Client: What is the target, and where is the site?

Consultant: It is a bacterial GRAM domain-containing protein, possibly a single domain of it. The site combines a helical stretch near the C-terminus with neighbouring strands and loops.

Client: The target sequence is: MAKSILYHLFGFGKIPKRYRSDIEKEGVIFQDEGLAIVLRYRNFRAPNAYYGRKISLIVGSVVLTKNRFACYRGNIIPPVFEVPVEHKAFKAFDFSIDDKARLRVVIDAPAFQEGWKGTIDCRIPSENARKFLRFLTIAKP

The starting nanobody is: DVQLQESGGGLVQAGGSLRLSCAASGSLSSFFLVGWWRQAPGKEREFVARISSNGVTLLADSVKGRFTISIDSAENTLALQMNRLKPEDTAVYYCFALFRDEYWGQGTQVTVSS

How do they meet?

Consultant: Every structure and binding outcome here is computed, and none is measured in an assay. Numbering runs sequentially along each chain, not by an antibody scheme. The binder's CDR1 lies against target I29, K66 and A139, CDR2 reaches target N67, E86 and P141, and CDR3 spans target V28, I29 and the helix from K131 to I138.

Client: What do the binder mutations F32A and S53W do?

Consultant: That candidate ranks far worse, with no reliable pose. Binder F32 fills a largely hydrophobic patch around target I29, V85, F135 and A139, which alanine probably cannot. Bulky tryptophan near target K66 may also contribute.

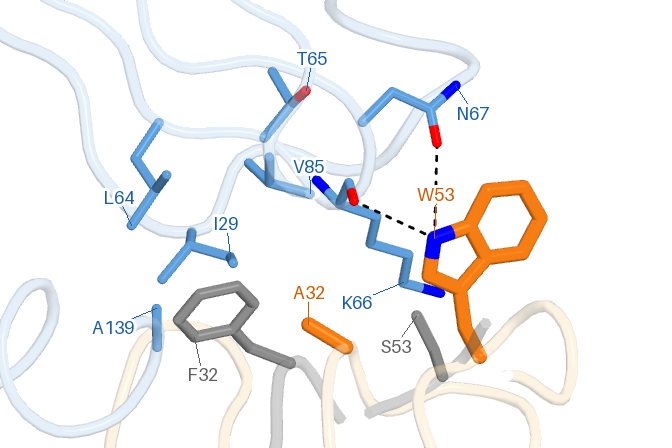
F32A and S53W near target I29, K66 and V85, with old side chains gray, new ones orange and target residues blue. Here and below, any dashes link polar atoms that lie close in one sampled model; only those that persist from model to model count as bonds in the text.

Client: And F99Y with D101F?

Consultant: They are predicted to impair binding. Binder Y99 keeps the phenylalanine's packing and adds a hydrogen bond to the target's V28 backbone. However, F101 gives up a salt bridge with target K131 and only grazes F135, which seems the likelier cost.

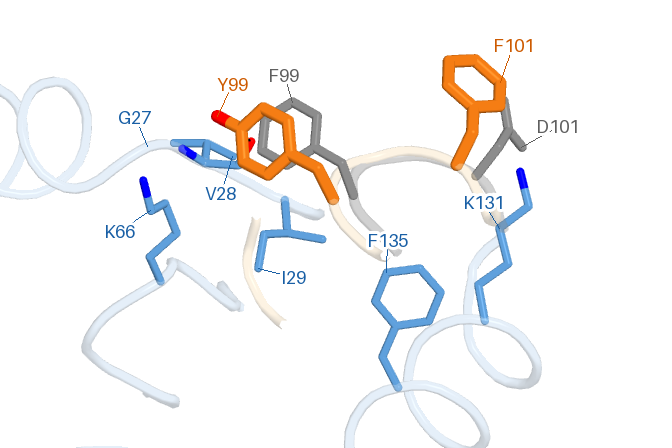
F99Y and D101F with target V28, K131 and F135.

Client: What about S29R, N54S and V56N?

Consultant: This candidate ranks better and becomes the parent sequence, the one later mutations build on. Binder R29 keeps the backbone hydrogen bond to target K66. Position 54 switches its hydrogen bond from target N67 to E86, and N56 adds another where valine only packed. Polar donors plausibly suit that carboxylate, though no mutation is isolated.

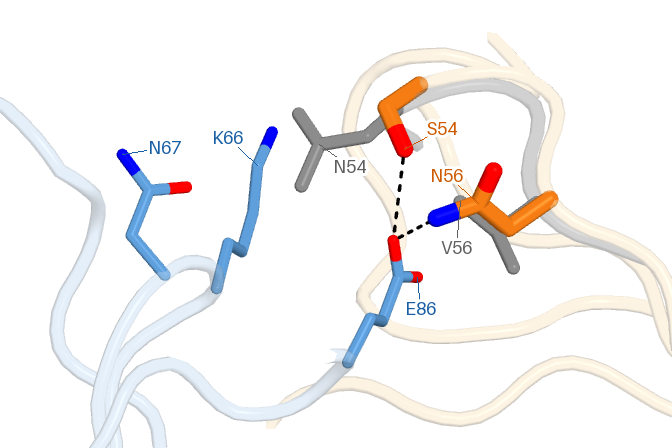
N54S and V56N beside target N67 and E86.

Client: How do F32Q, L98F and F99G fare?

Consultant: They rank far worse, and the placement becomes uncertain. Glutamine puts a polar group in the hydrophobic patch, glycine removes the side chain against target V28 and I29, and phenylalanine may crowd target F135 and I138. Any could be responsible.

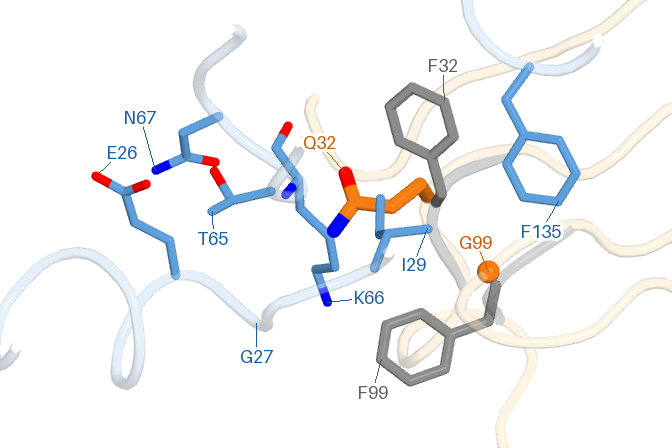
F32Q and F99G overlaid on the parent's pose, near target I29, K66 and F135.

Client: Take R29W, S30T and L33P.

Consultant: Predicted binding is greatly impaired, and no dependable pose emerges. In the parent, binder R29 and S30 sit by target K66, while L33 packs against target I138 and A139. Proline could both reduce that packing and distort CDR1.

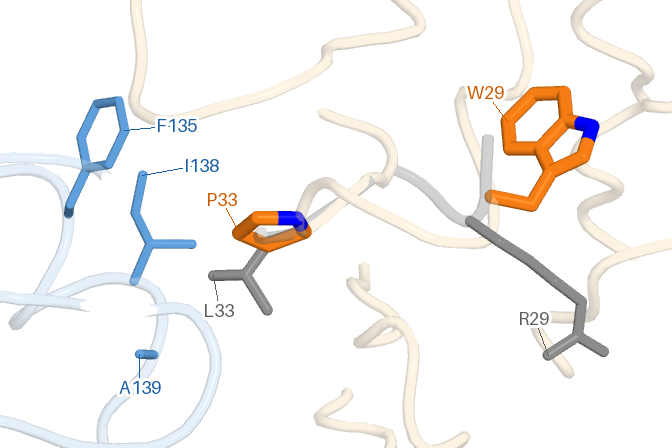
L33P and R29W overlaid on the parent's pose, with target F135, I138 and A139.

Client: What happens with F96H and L98M?

Consultant: The pair is predicted to improve binding, so both enter the parent sequence. Binder M98 covers target F135 and I138 as leucine does, H96 touches I138 more lightly than phenylalanine, and F99 gains contact with target G27. These contacts do not clearly explain the gain.

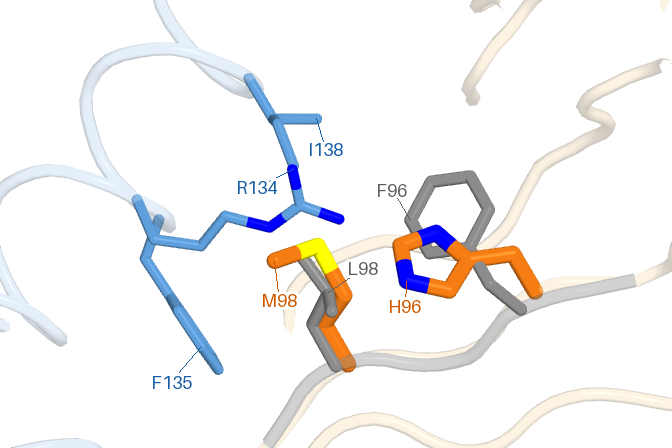
L98M and F96H against target R134, F135 and I138.

Client: And R50K, S52Y and F99M?

Consultant: They rank better and are carried forward too. Binder K50 hydrogen-bonds to the target backbone at I138 and K140, where arginine uses I138 and A139. Y52 trades serine's hydrogen bond with target E86 for packing there and a bond to the A139 backbone. M99 keeps the phenylalanine's contacts. Elsewhere, binder S53 gains target K66, while F32 loses L64 and F135. A better fit to the backbone at the helix end may underlie the gain.

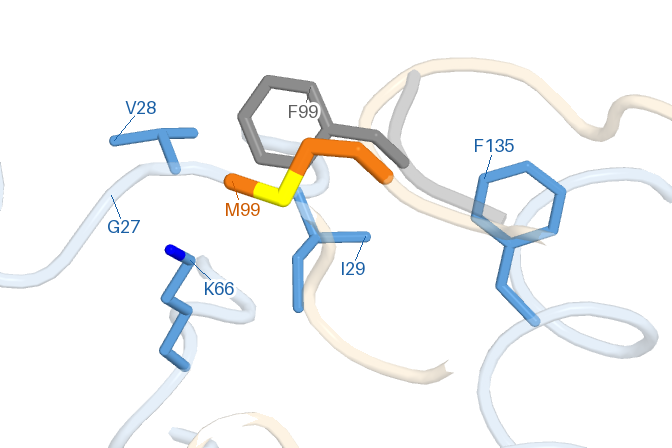
F99M among target G27, I29 and K66.

Client: What about F31L, S54N and D101L?

Consultant: The candidate ranks far worse and has no trustworthy pose. Binder F31 hardly meets the target, but S54 hydrogen-bonds to target E86 and D101 pairs with K131. Leucine cannot form that salt bridge, a plausible part of the loss.

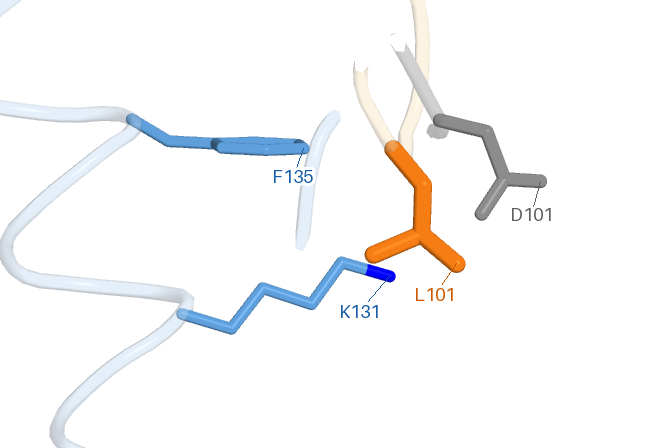
D101L overlaid on the parent's pose, near target K131 and F135.

Client: Suppose the mutations are K50R and S54D.

Consultant: They are predicted to impair binding severely. Binder R50 bonds to the target's I138 backbone but misses K140, and D54 makes no stable contact. Binder Y52 and N56 also lose their hydrogen bonds. Aspartate is probably repelled by target E86, which could displace CDR2.

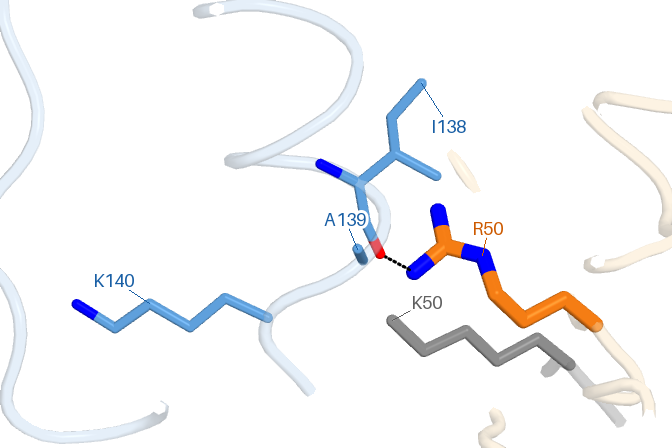
K50R beside target I138, A139 and K140.

Client: How about R29G, Y52S and S54Y?

Consultant: Together they rank far worse. Binder G29 gains a backbone bond to target K66, and Y54 reaches N67, V85 and E86. But position 54 no longer hydrogen-bonds to E86, and S52 loses the tyrosine's packing and its bond to target A139. Binder F32, S53 and N56 also shed packing, suggesting that a ring at 54 cannot replace one at 52.

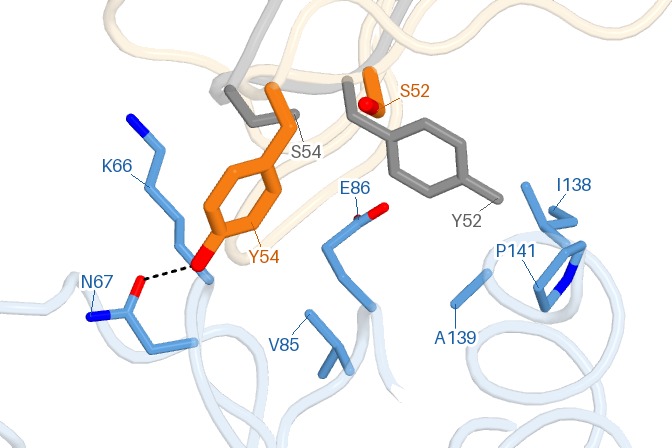
S54Y and Y52S with target N67, V85, E86 and A139.

Client: What do S30I and L58F do?

Consultant: The ranking is about the same, so the parent sequence stays. Binder F58 rests on target P141 just as leucine does. I30 loses the backbone hydrogen bond to target K66, but binder R29 picks one up, perhaps compensating.

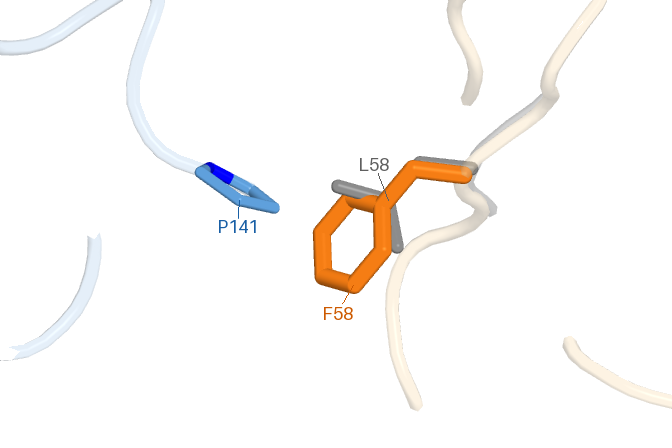
L58F against target P141.

Client: And R29S, F32N and D101Y?

Consultant: They rank far worse, leaving the pose unresolved. Serine at 29 is already compatible with the starting pose, so suspicion falls on the others: asparagine is small and polar for the patch around target I29 and V85, and tyrosine lacks the charge to pair with K131.

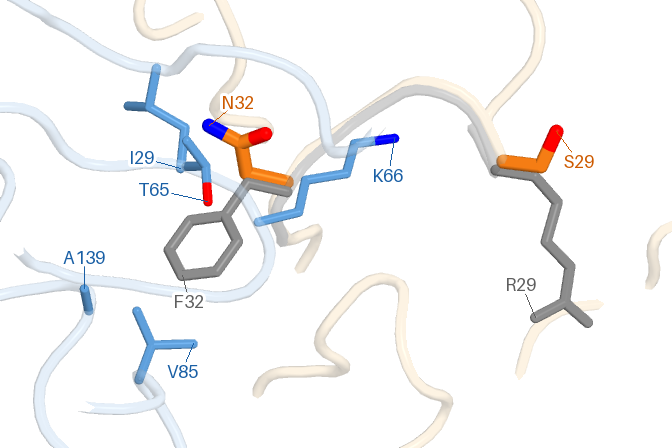
F32N and R29S overlaid on the parent's pose, near target I29, K66 and V85.

Client: What about S30P with E102D?

Consultant: A large impairment of binding is predicted. Binder D102 retains the salt bridge with target R134, and D101 gains one. However, P30 loses the backbone bond to target K66, and binder M99 leaves G27, I29 and K66. Since I30 also loses that bond without apparent cost, proline's rigidity or a shift from the shorter acid seems a likelier cause.

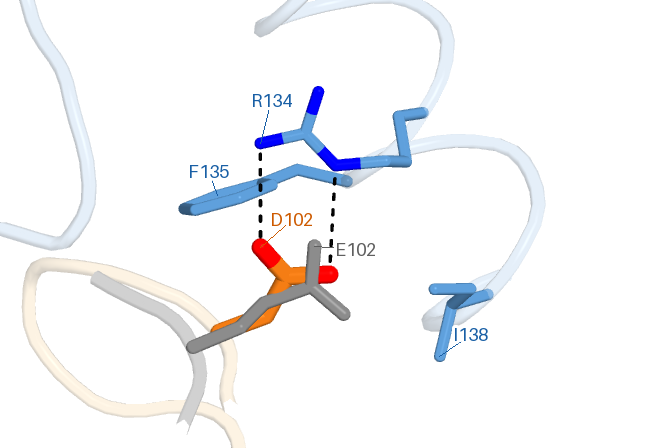
E102D by target R134, F135 and I138.

Client: Consider L33M, S54D and L58G.

Consultant: This candidate ranks far worse, with no credible placement. Aspartate again replaces a donor to target E86 with a like charge, glycine removes the side chain covering P141, and methionine replaces the leucine against I138. Their effects cannot be separated.

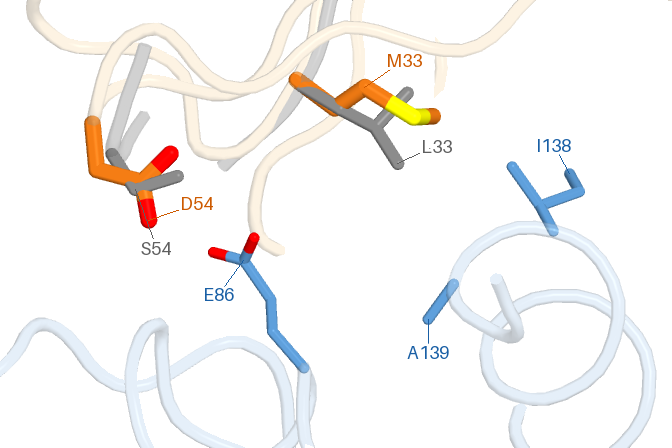
L33M and S54D overlaid on the parent's pose, with target E86, I138 and A139.

Client: How do R29Q, R100F and E102F compare?

Consultant: They rank far below the parent sequence, and the pose is unreliable. Binder R29 only brushes target K66, whereas R100 contacts V28 and K131, and E102 forms a salt bridge with R134. Losing that charge pair may matter most.

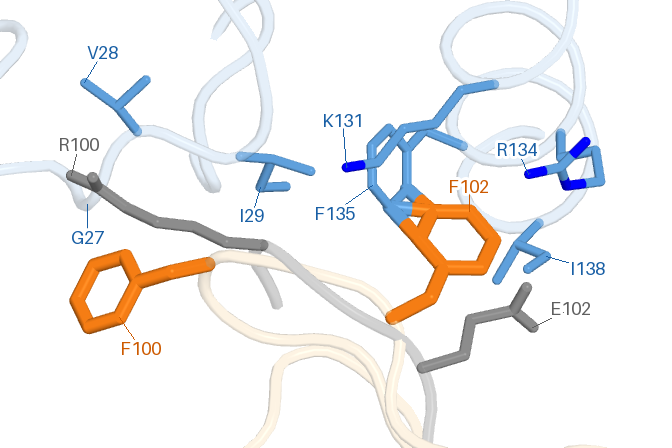
R100F and E102F with target V28, K131 and R134.

Client: And Y52F with R100Y?

Consultant: They are predicted to impair binding greatly. Binder Y100 preserves arginine's packing on target V28 and its backbone bond to K131. F52 packs on target A139 but cannot hydrogen-bond to it, and leaves E86. That points to the tyrosine hydroxyl, although arginine's charge may count too.

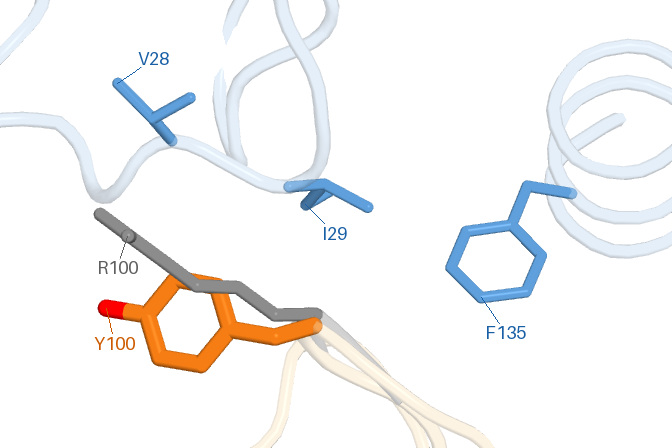
R100Y near target V28, I29 and F135.

Client: What about M98L and M99F?

Consultant: Predicted binding is essentially unchanged, and the methionines stay. Binder L98 covers the same target F135 and I138, while F99 keeps methionine's contacts and adds target V28. Binder S53 loses target K66. Since both mutations restore starting residues, the earlier gains may owe more to H96, K50 and Y52.

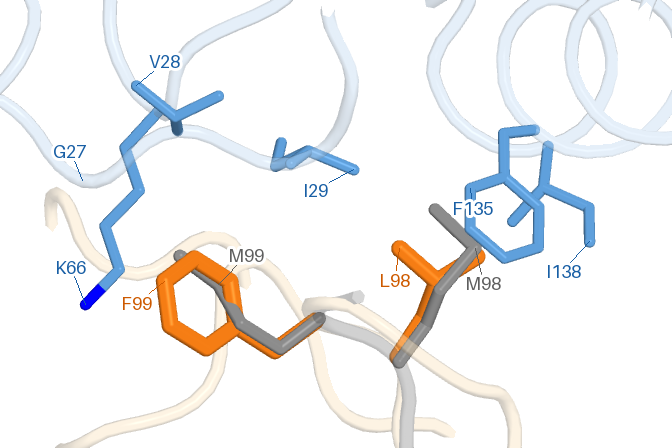
M99F and M98L with target V28, I29, F135 and I138.

Client: And S53I, N56R and H96W?

Consultant: They rank far worse. Binder I53 still packs against target K66, and W96 against I138. R56, despite its complementary charge, loses asparagine's hydrogen bond and packing with target E86, perhaps because it is too long.

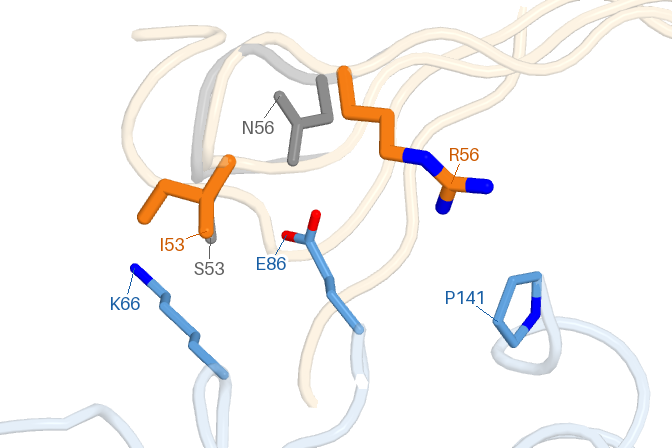
N56R and S53I with target K66, E86 and P141.

Client: Which design comes out on top?

Consultant: The one carrying S29R, R50K, S52Y, N54S, V56N, F96H, L98M and F99M. It ranks far better than the start, with a confidently predicted interface.

Its sequence is: DVQLQESGGGLVQAGGSLRLSCAASGSLRSFFLVGWWRQAPGKEREFVAKIYSSGNTLLADSVKGRFTISIDSAENTLALQMNRLKPEDTAVYYCHAMMRDEYWGQGTQVTVSS

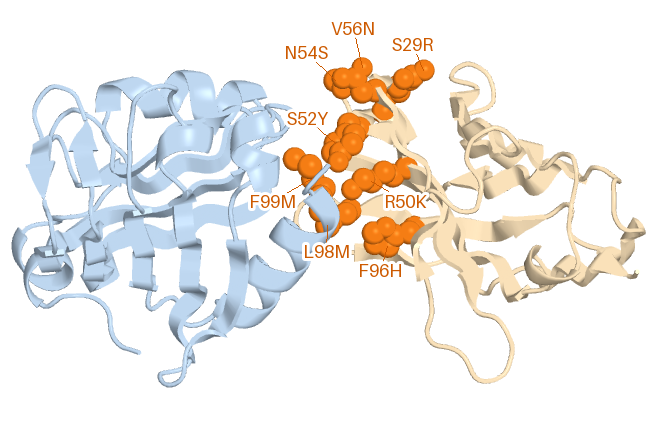
The whole final complex, with the target pale blue, the binder pale orange and side chains that differ from the start as orange spheres.

Client: So what does this target want from a binder?

Consultant: The predictions favor a hydrophobic centre with polar edges, though mutations come in groups, so individual roles are inferred. In the centre, they favor binder F32 against target I29, V85 and A139, L33 against I138, methionine or leucine at 98 over F135 and I138, and methionine or phenylalanine at 99 by I29. Binder H96 borders target I138, and leucine or phenylalanine at 58 covers P141.

At one edge, they favor binder K50 and Y52 bonding to the target backbone from I138 to K140, with small neutral donors, S54 and N56, facing target E86. At the other, they favor acidic D101 and E102 opposite target K131 and R134.

They disfavor small or polar residues at binder position 32, proline at 30 or 33, glycine at 58 or 99, an acid at 54, losing the tyrosine at 52, and hydrophobic replacements for the CDR3 acids.